User: The target is a DUF4031 domain-containing protein from Gemmatimonadota.

Target sequence: MIVMDRENLLAHGWSHVVSTTDDVAELDAFRERVGAPRAALQLANPRWPHLDLKGAPRDRALASSGIIVVERTRDLIRYVRSARAARR

Starting antibody Fv, with heavy (HC) and light (LC) chains each numbered sequentially: VH: QITLKESGPTLVKPTQTLTLTCTVSGFSLTDYNVHWIRQPPGKALEWLGVITLNGKTAYNAAFMSRLTITKDNSKNQVVLTMNNMDPVDTATYYCARSEFDYQPFDYWGQGTLVTVSS VL: DIQMTQSPSSLSASVGDRVTITCKASQDYGDFLAWYQQKPGKAPKLLIYDASNRFTGVPDRFSGSGYGTDFTFTISSLQPEDIATYFCQQYNSWRTTFGQGTKLEIK

Predicted complex (target, then binder):
Amino acid sequence: MIVMDRENLLAHGWSHVVSTTDDVAELDAFRERVGAPRAALQLANPRWPHLDLKGAPRDRALASSGIIVVERTRDLIRYVRSARAARR
Amino acid sequence: QITLKESGPTLVKPTQTLTLTCTVSGFSLTDYNVHWIRQPPGKALEWLGVITLNGKTAYNAAFMSRLTITKDNSKNQVVLTMNNMDPVDTATYYCARSEFDYQPFDYWGQGTLVTVSS
Amino acid sequence: DIQMTQSPSSLSASVGDRVTITCKASQDYGDFLAWYQQKPGKAPKLLIYDASNRFTGVPDRFSGSGYGTDFTFTISSLQPEDIATYFCQQYNSWRTTFGQGTKLEIK
């Protein structure tokens, strides 16, 4: 499942996208779907694979069906941590 | 091996500007956030600010008028600039990293004591 | 208002004792809370994150619990090398804050 924050209070105009199953292939497929550059895919921290989106790719991501949009980055982190805990 | 190390002057006169450099190794500044924190002698830690992987900054409101954090990703350096130093700013200054937003500080530098006196 | 009240401010205990330290938050932090150990003249070391998870390499005598406003840090059997100041950190907001610390001494 793809989850995304609407507002990043530390970086206005940016949003994070995370897979609730830490699925890099799902993230990269979503990156391509919204037309984001490869640099948007951040994999150096294995605990937090994510996309950083701005501009038109961000707007297309927010308009996408079948994803979860939360309001703040803190809500995104809480959501992902809950999903990780449920998987055990 | 992940390391952070603070460097700069250890003695600063009142009204002068402090510049500290955090040099990092074992990770990229494009992938992690770096924070500055200080600890006055015998007192609690005070968070000063952060520079994010994308180069955005946020500062503690109590210090934001005199604080600037910058970085050079290619040099693995994060720089703290703090204007108009006062004896109450005497503290050990640390840099630390976080893996993502709303995360604890998993690795810290050893700290550098900065004394502000005439 | 993001204030952390840590208690006690200091304590003495014997080797082998169970030690408990608390942090009380002024608002609901969920589980966005960490515990650190700081030895004199050294940088803090992360022990517990997300209220209850041990960081890599941390001995299992260290534990944390709590959710919302009340958080507890426990050393199940105090060792001589555990002499330090311990403090909590909230990161439920991007403006993180720290507790004032608990200085732990061995009798």

All structures and binding effects here are computed predictions, not measurements.

HC K56 rests against target A11. In the model, does K to F at HC position 56 tighten or loosen the complex?

Expert: It tightens the modelled complex greatly, and this variant becomes the template. F56 touches target L10 and W14 as well as A11. This hydrophobic patch probably suits an aromatic ring better than a charged lysine.

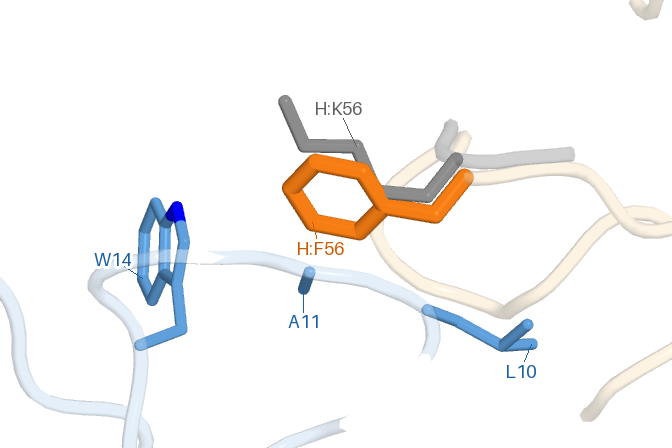
K to F at HC position 56, with the old side chain gray, the new one orange, and target L10, A11 and W14 blue. These views use one predicted model apiece and draw its polar contacts as dashes; only those that persist from model to model count as bonds in the text.

User: HC T52 grazes target L10, HC E99 bonds to N45 and pairs with R47, and LC F32 lies against R74, I77, R78 and R81. Do T to F at HC position 52, E to Q at HC 99 and F to Q at LC 32 together improve or spoil binding?

Expert: They spoil predicted binding badly, so the template stays. No reliable pose emerges. Losing the ring against the target helix may contribute, but no substitution can be singled out.

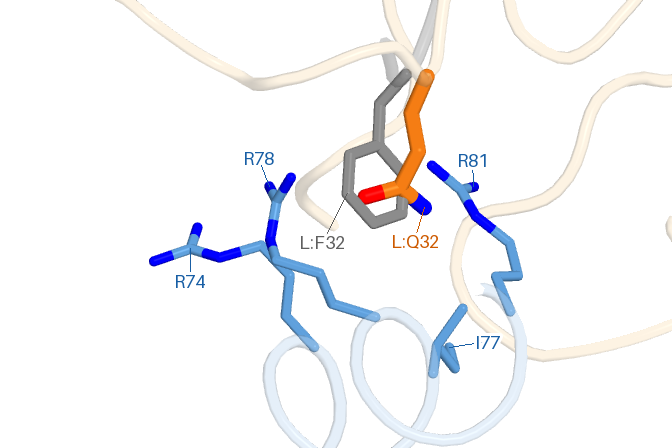
F to Q at LC position 32, overlaid on the template's pose, with target R74, I77, R78 and R81.

User: HC D101 touches target T73, LC D31 forms a salt bridge with R81, and LC F32 covers that same helix. Will D to S at HC position 101, D to Q at LC 31 and F to E at LC 32 let the binder engage more strongly?

Expert: No, far less strongly in the prediction, and none is kept. The model cannot place this variant with confidence. Removing both a salt bridge and aromatic packing is a plausible cause, though the effects are inseparable.

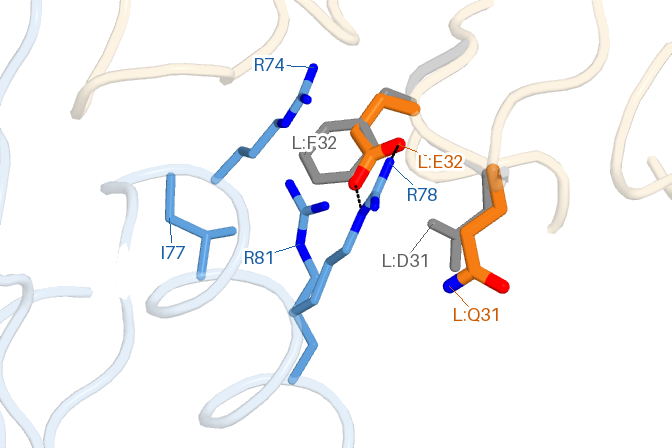
F to E at LC position 32 and D to Q at LC 31, with target R74, I77, R78 and R81.

User: HC N54 hydrogen-bonds to target D52, HC F56 covers the L10 patch, and HC D101 meets T73. Do N to D at HC position 54, F to D at HC 56 and D to P at HC 101 tighten or loosen the complex?

Expert: They loosen the modelled complex severely and are dropped. The pose is uncertain. Charge repulsion at target D52, an acid on the hydrophobic patch and a proline constraining the loop could each contribute.

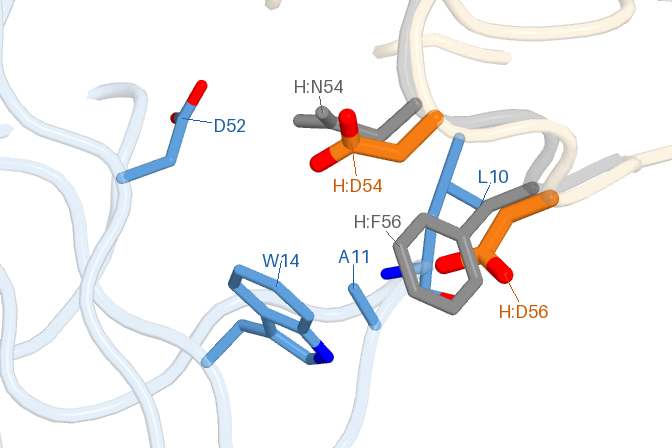
F to D at HC position 56 and N to D at HC 54, overlaid on the template's pose, with target L10, A11, W14 and D52.

User: HC L53 skims target Q42, H50 and D52, HC G55 has no stable contact, and LC Y49 brushes R47. Do L to Y at HC position 53, G to S at HC 55 and Y to G at LC 49 tend to improve or spoil binding?

Expert: They improve predicted binding, and all three enter the template. HC Y53 hydrogen-bonds to target H16, H50 and D52 and leans on the latter two, while HC S55 and LC G49 make no lasting contact. The tyrosine, whose hydroxyl suits these polar strand residues, is the likeliest contributor, but no variant isolates it.

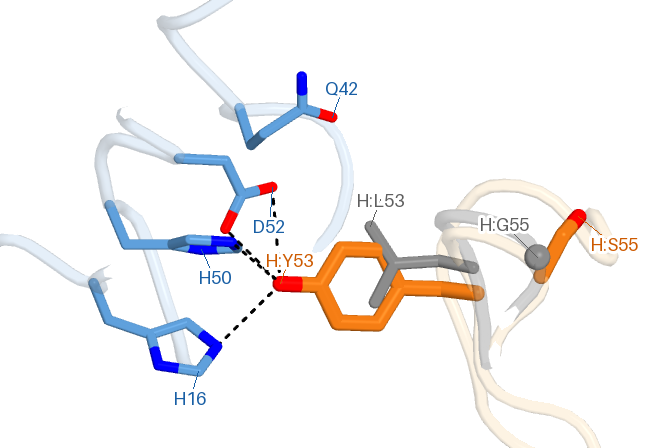
L to Y at HC position 53 and G to S at HC 55, with target H16, Q42, H50 and D52.

User: LC W94 sits against target L10. Will W to M at LC position 94 make the binder engage more strongly?

Expert: No, less strongly by prediction, so W94 stays. M94 reaches target L9 and L10, while L10 gains contact with HC D101 and loses it with HC A58. The contacts alone do not explain the decline, though a flat ring may fit better than a flexible chain.

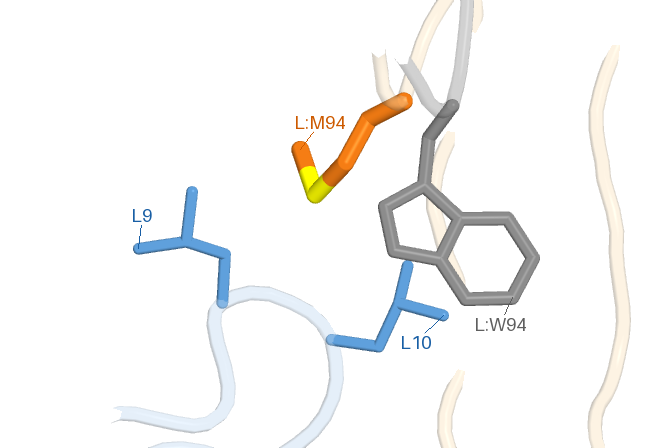
W to M at LC position 94, with target L9 and L10.

User: HC F56 spans target L10, A11 and W14. Does F to L at HC position 56 tighten or loosen the complex?

Expert: It loosens the modelled complex, and F56 remains. Leucine keeps target L10 and A11 but misses W14, suggesting that this patch rewards the ring's reach as well as its hydrophobicity.

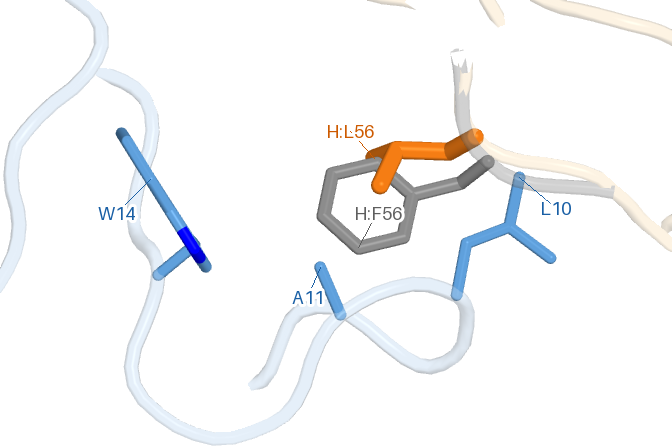
F to L at HC position 56, with target L10, A11 and W14.

User: HC Y102, in CDR-H3, presses against target T73 and R74. Does Y to T at HC position 102 improve or spoil binding?

Expert: It spoils predicted binding markedly and is not kept. T102 only grazes target R74 and I77, and a new hydrogen bond from LC Y67 to target R78 does not compensate. Threonine is probably too short to cover the helix.

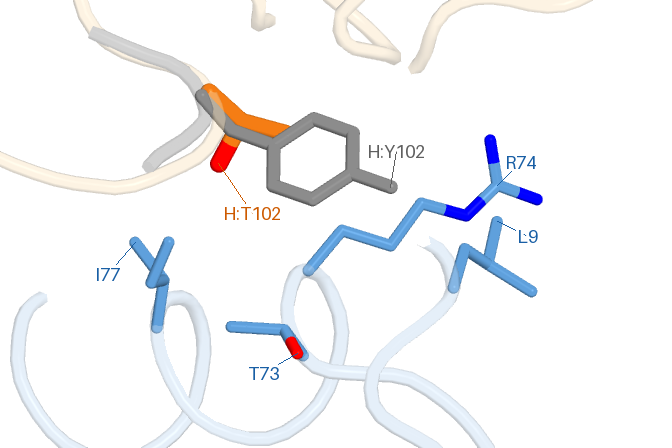
Y to T at HC position 102, with target L9, T73, R74 and I77.

User: LC D31 has its salt bridge to target R81. Will D to L at LC position 31 give stronger engagement?

Expert: No, weaker engagement is predicted, so the aspartate stays. Leucine hardly meets R81 and cannot pair with its charge. This arginine-rich helix appears to favor an acidic partner here.

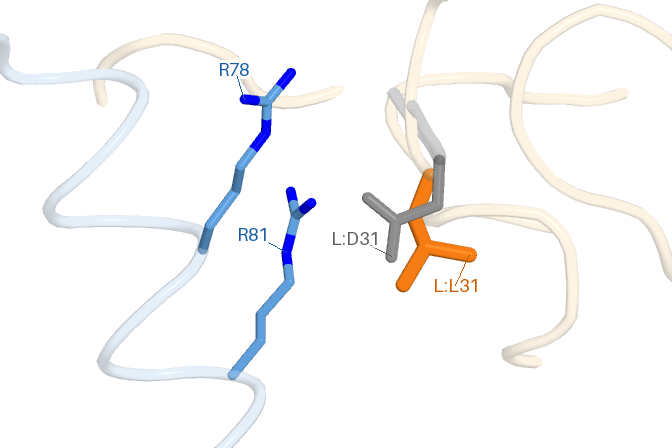
D to L at LC position 31, with target R78 and R81.

User: HC Y32 lies against target N45. Does Y to H at HC position 32 tighten or loosen the complex?

Expert: Neither; modelled binding is about the same, and the template keeps Y32. Histidine only brushes N45, and HC F100 loses contact with target H16. Those contacts seem to matter little in this setting.

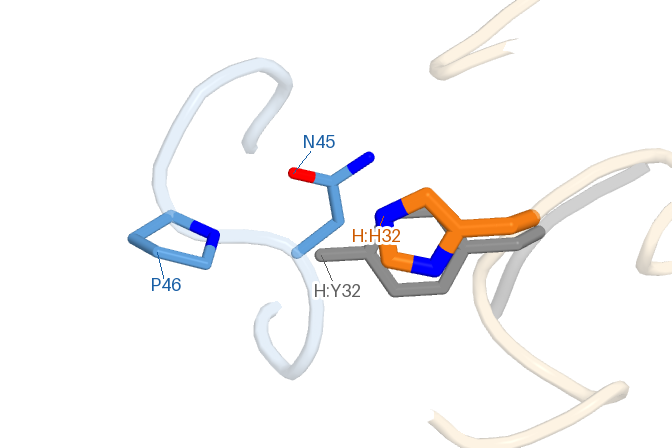
Y to H at HC position 32, with target N45 and P46.

User: HC D31, in CDR-H1, touches target A44. Does D to G at HC position 31 tend to improve or spoil binding?

Expert: It improves predicted binding and joins the template. G31 makes a backbone hydrogen bond with target N45, and HC Y32 gains a hydrogen bond to N45 too, although HC A58 leaves target L10. Removing the side chain may let the two loops settle together.

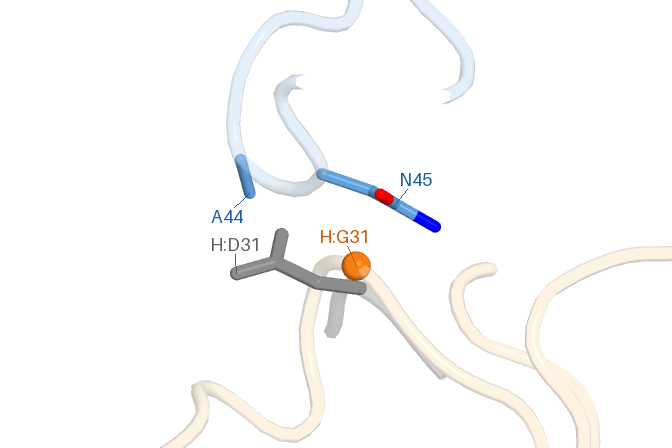
D to G at HC position 31, with target A44 and N45.

User: HC E99 has a backbone hydrogen bond with target N45 and lies against R47 and W48, forming a salt bridge and a hydrogen bond respectively. Will E to M at HC position 99 let the binder engage more strongly?

Expert: No, about as strongly in the model, so E99 stays. Methionine retains the backbone bond and R47 packing but loses the salt bridge and W48, while HC F100 leaves target H16. The charge here appears dispensable.

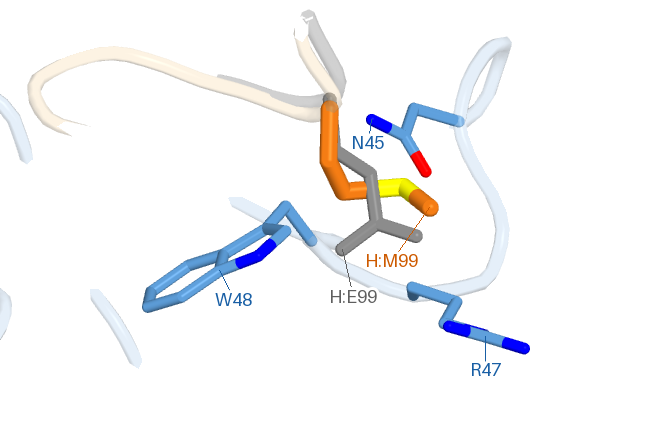
E to M at HC position 99, with target N45, R47 and W48.

User: LC N92 meets target R74 through packing and a backbone hydrogen bond. Does N to F at LC position 92 tighten or loosen the complex?

Expert: Neither; computed binding is essentially unchanged, and so is the template. F92 keeps both interactions, probably because a backbone bond depends little on the side chain.

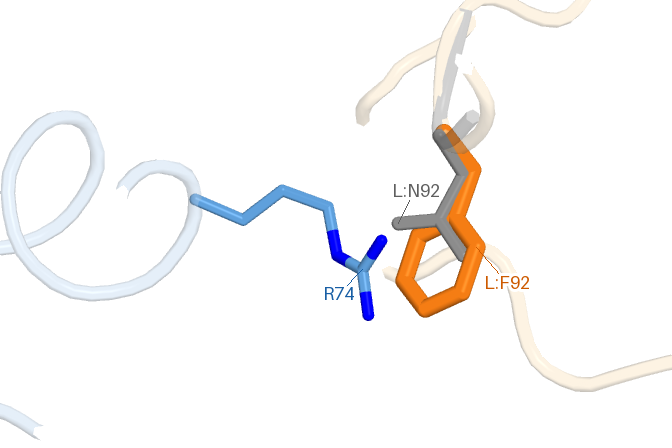
N to F at LC position 92, with target R74.

User: LC W94 contacts target L10. Does W to F at LC position 94 improve or spoil binding?

Expert: It seems to do neither in the prediction, and W94 is retained. F94 touches target L9 and L10, while L10 gains HC D101 and loses HC F56. Methionine reaches the same residues yet fares worse, so an aromatic ring may be what counts.

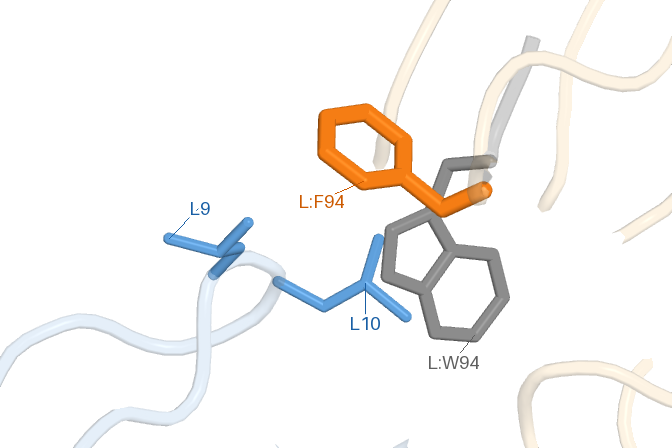
W to F at LC position 94, with target L9 and L10.

User: HC G31 has its backbone bond with target N45. Will G to H at HC position 31 strengthen engagement?

Expert: No, it weakens predicted engagement, so G31 stays. Histidine keeps that bond and adds contact with target A44, and HC A58 returns to target L10. Both aspartate and histidine touch A44 and trail glycine, which suggests that a side chain here hinders the fit.

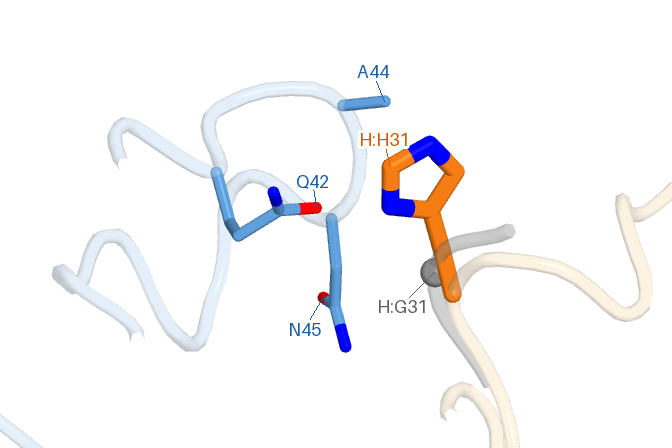
G to H at HC position 31, with target Q42, A44 and N45.

User: Which design is best overall, and what does this target want from a binder?

Expert: The best carries HC G31, Y53, S55 and F56 with LC G49. Its interface is confidently modelled, and its predicted binding is far better than the starting design's.

Sequence: VH: QITLKESGPTLVKPTQTLTLTCTVSGFSLTGYNVHWIRQPPGKALEWLGVITYNSFTAYNAAFMSRLTITKDNSKNQVVLTMNNMDPVDTATYYCARSEFDYQPFDYWGQGTLVTVSS VL: DIQMTQSPSSLSASVGDRVTITCKASQDYGDFLAWYQQKPGKAPKLLIGDASNRFTGVPDRFSGSGYGTDFTFTISSLQPEDIATYFCQQYNSWRTTFGQGTKLEIK

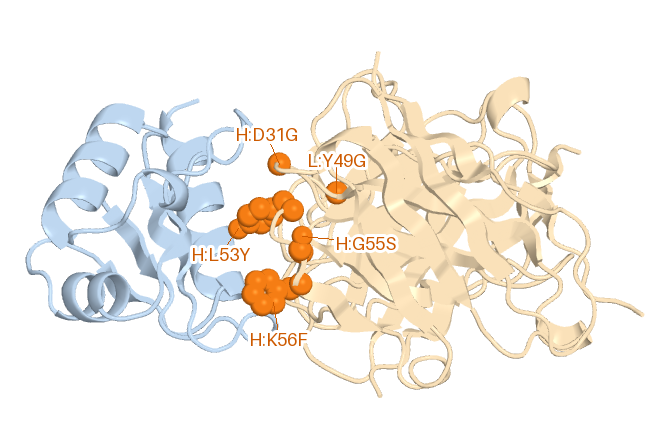
The whole final complex, with the target pale blue, the binder pale orange and side chains that differ from the start as orange spheres.

The predictions favor aromatic rings at HC 56 and LC 94 for the hydrophobic loop around target L10. For the helix from T73 to R81, they favor a large ring at HC 102 and an acid at LC 31. LC F32 on that helix and HC Y53 at target H16, H50 and D52 also look valuable, though the evidence comes from combined substitutions. HC F100 and LC D50 make further contacts but are never varied.

Beside target N45, the models prefer glycine at HC 31, while HC 32, HC 99 and LC 92 tolerate the single substitutions tried. They argue against adding bulk at HC 31, shortening HC 102, removing the charge at LC 31, or trading the rings at HC 56 and LC 94 for aliphatic chains.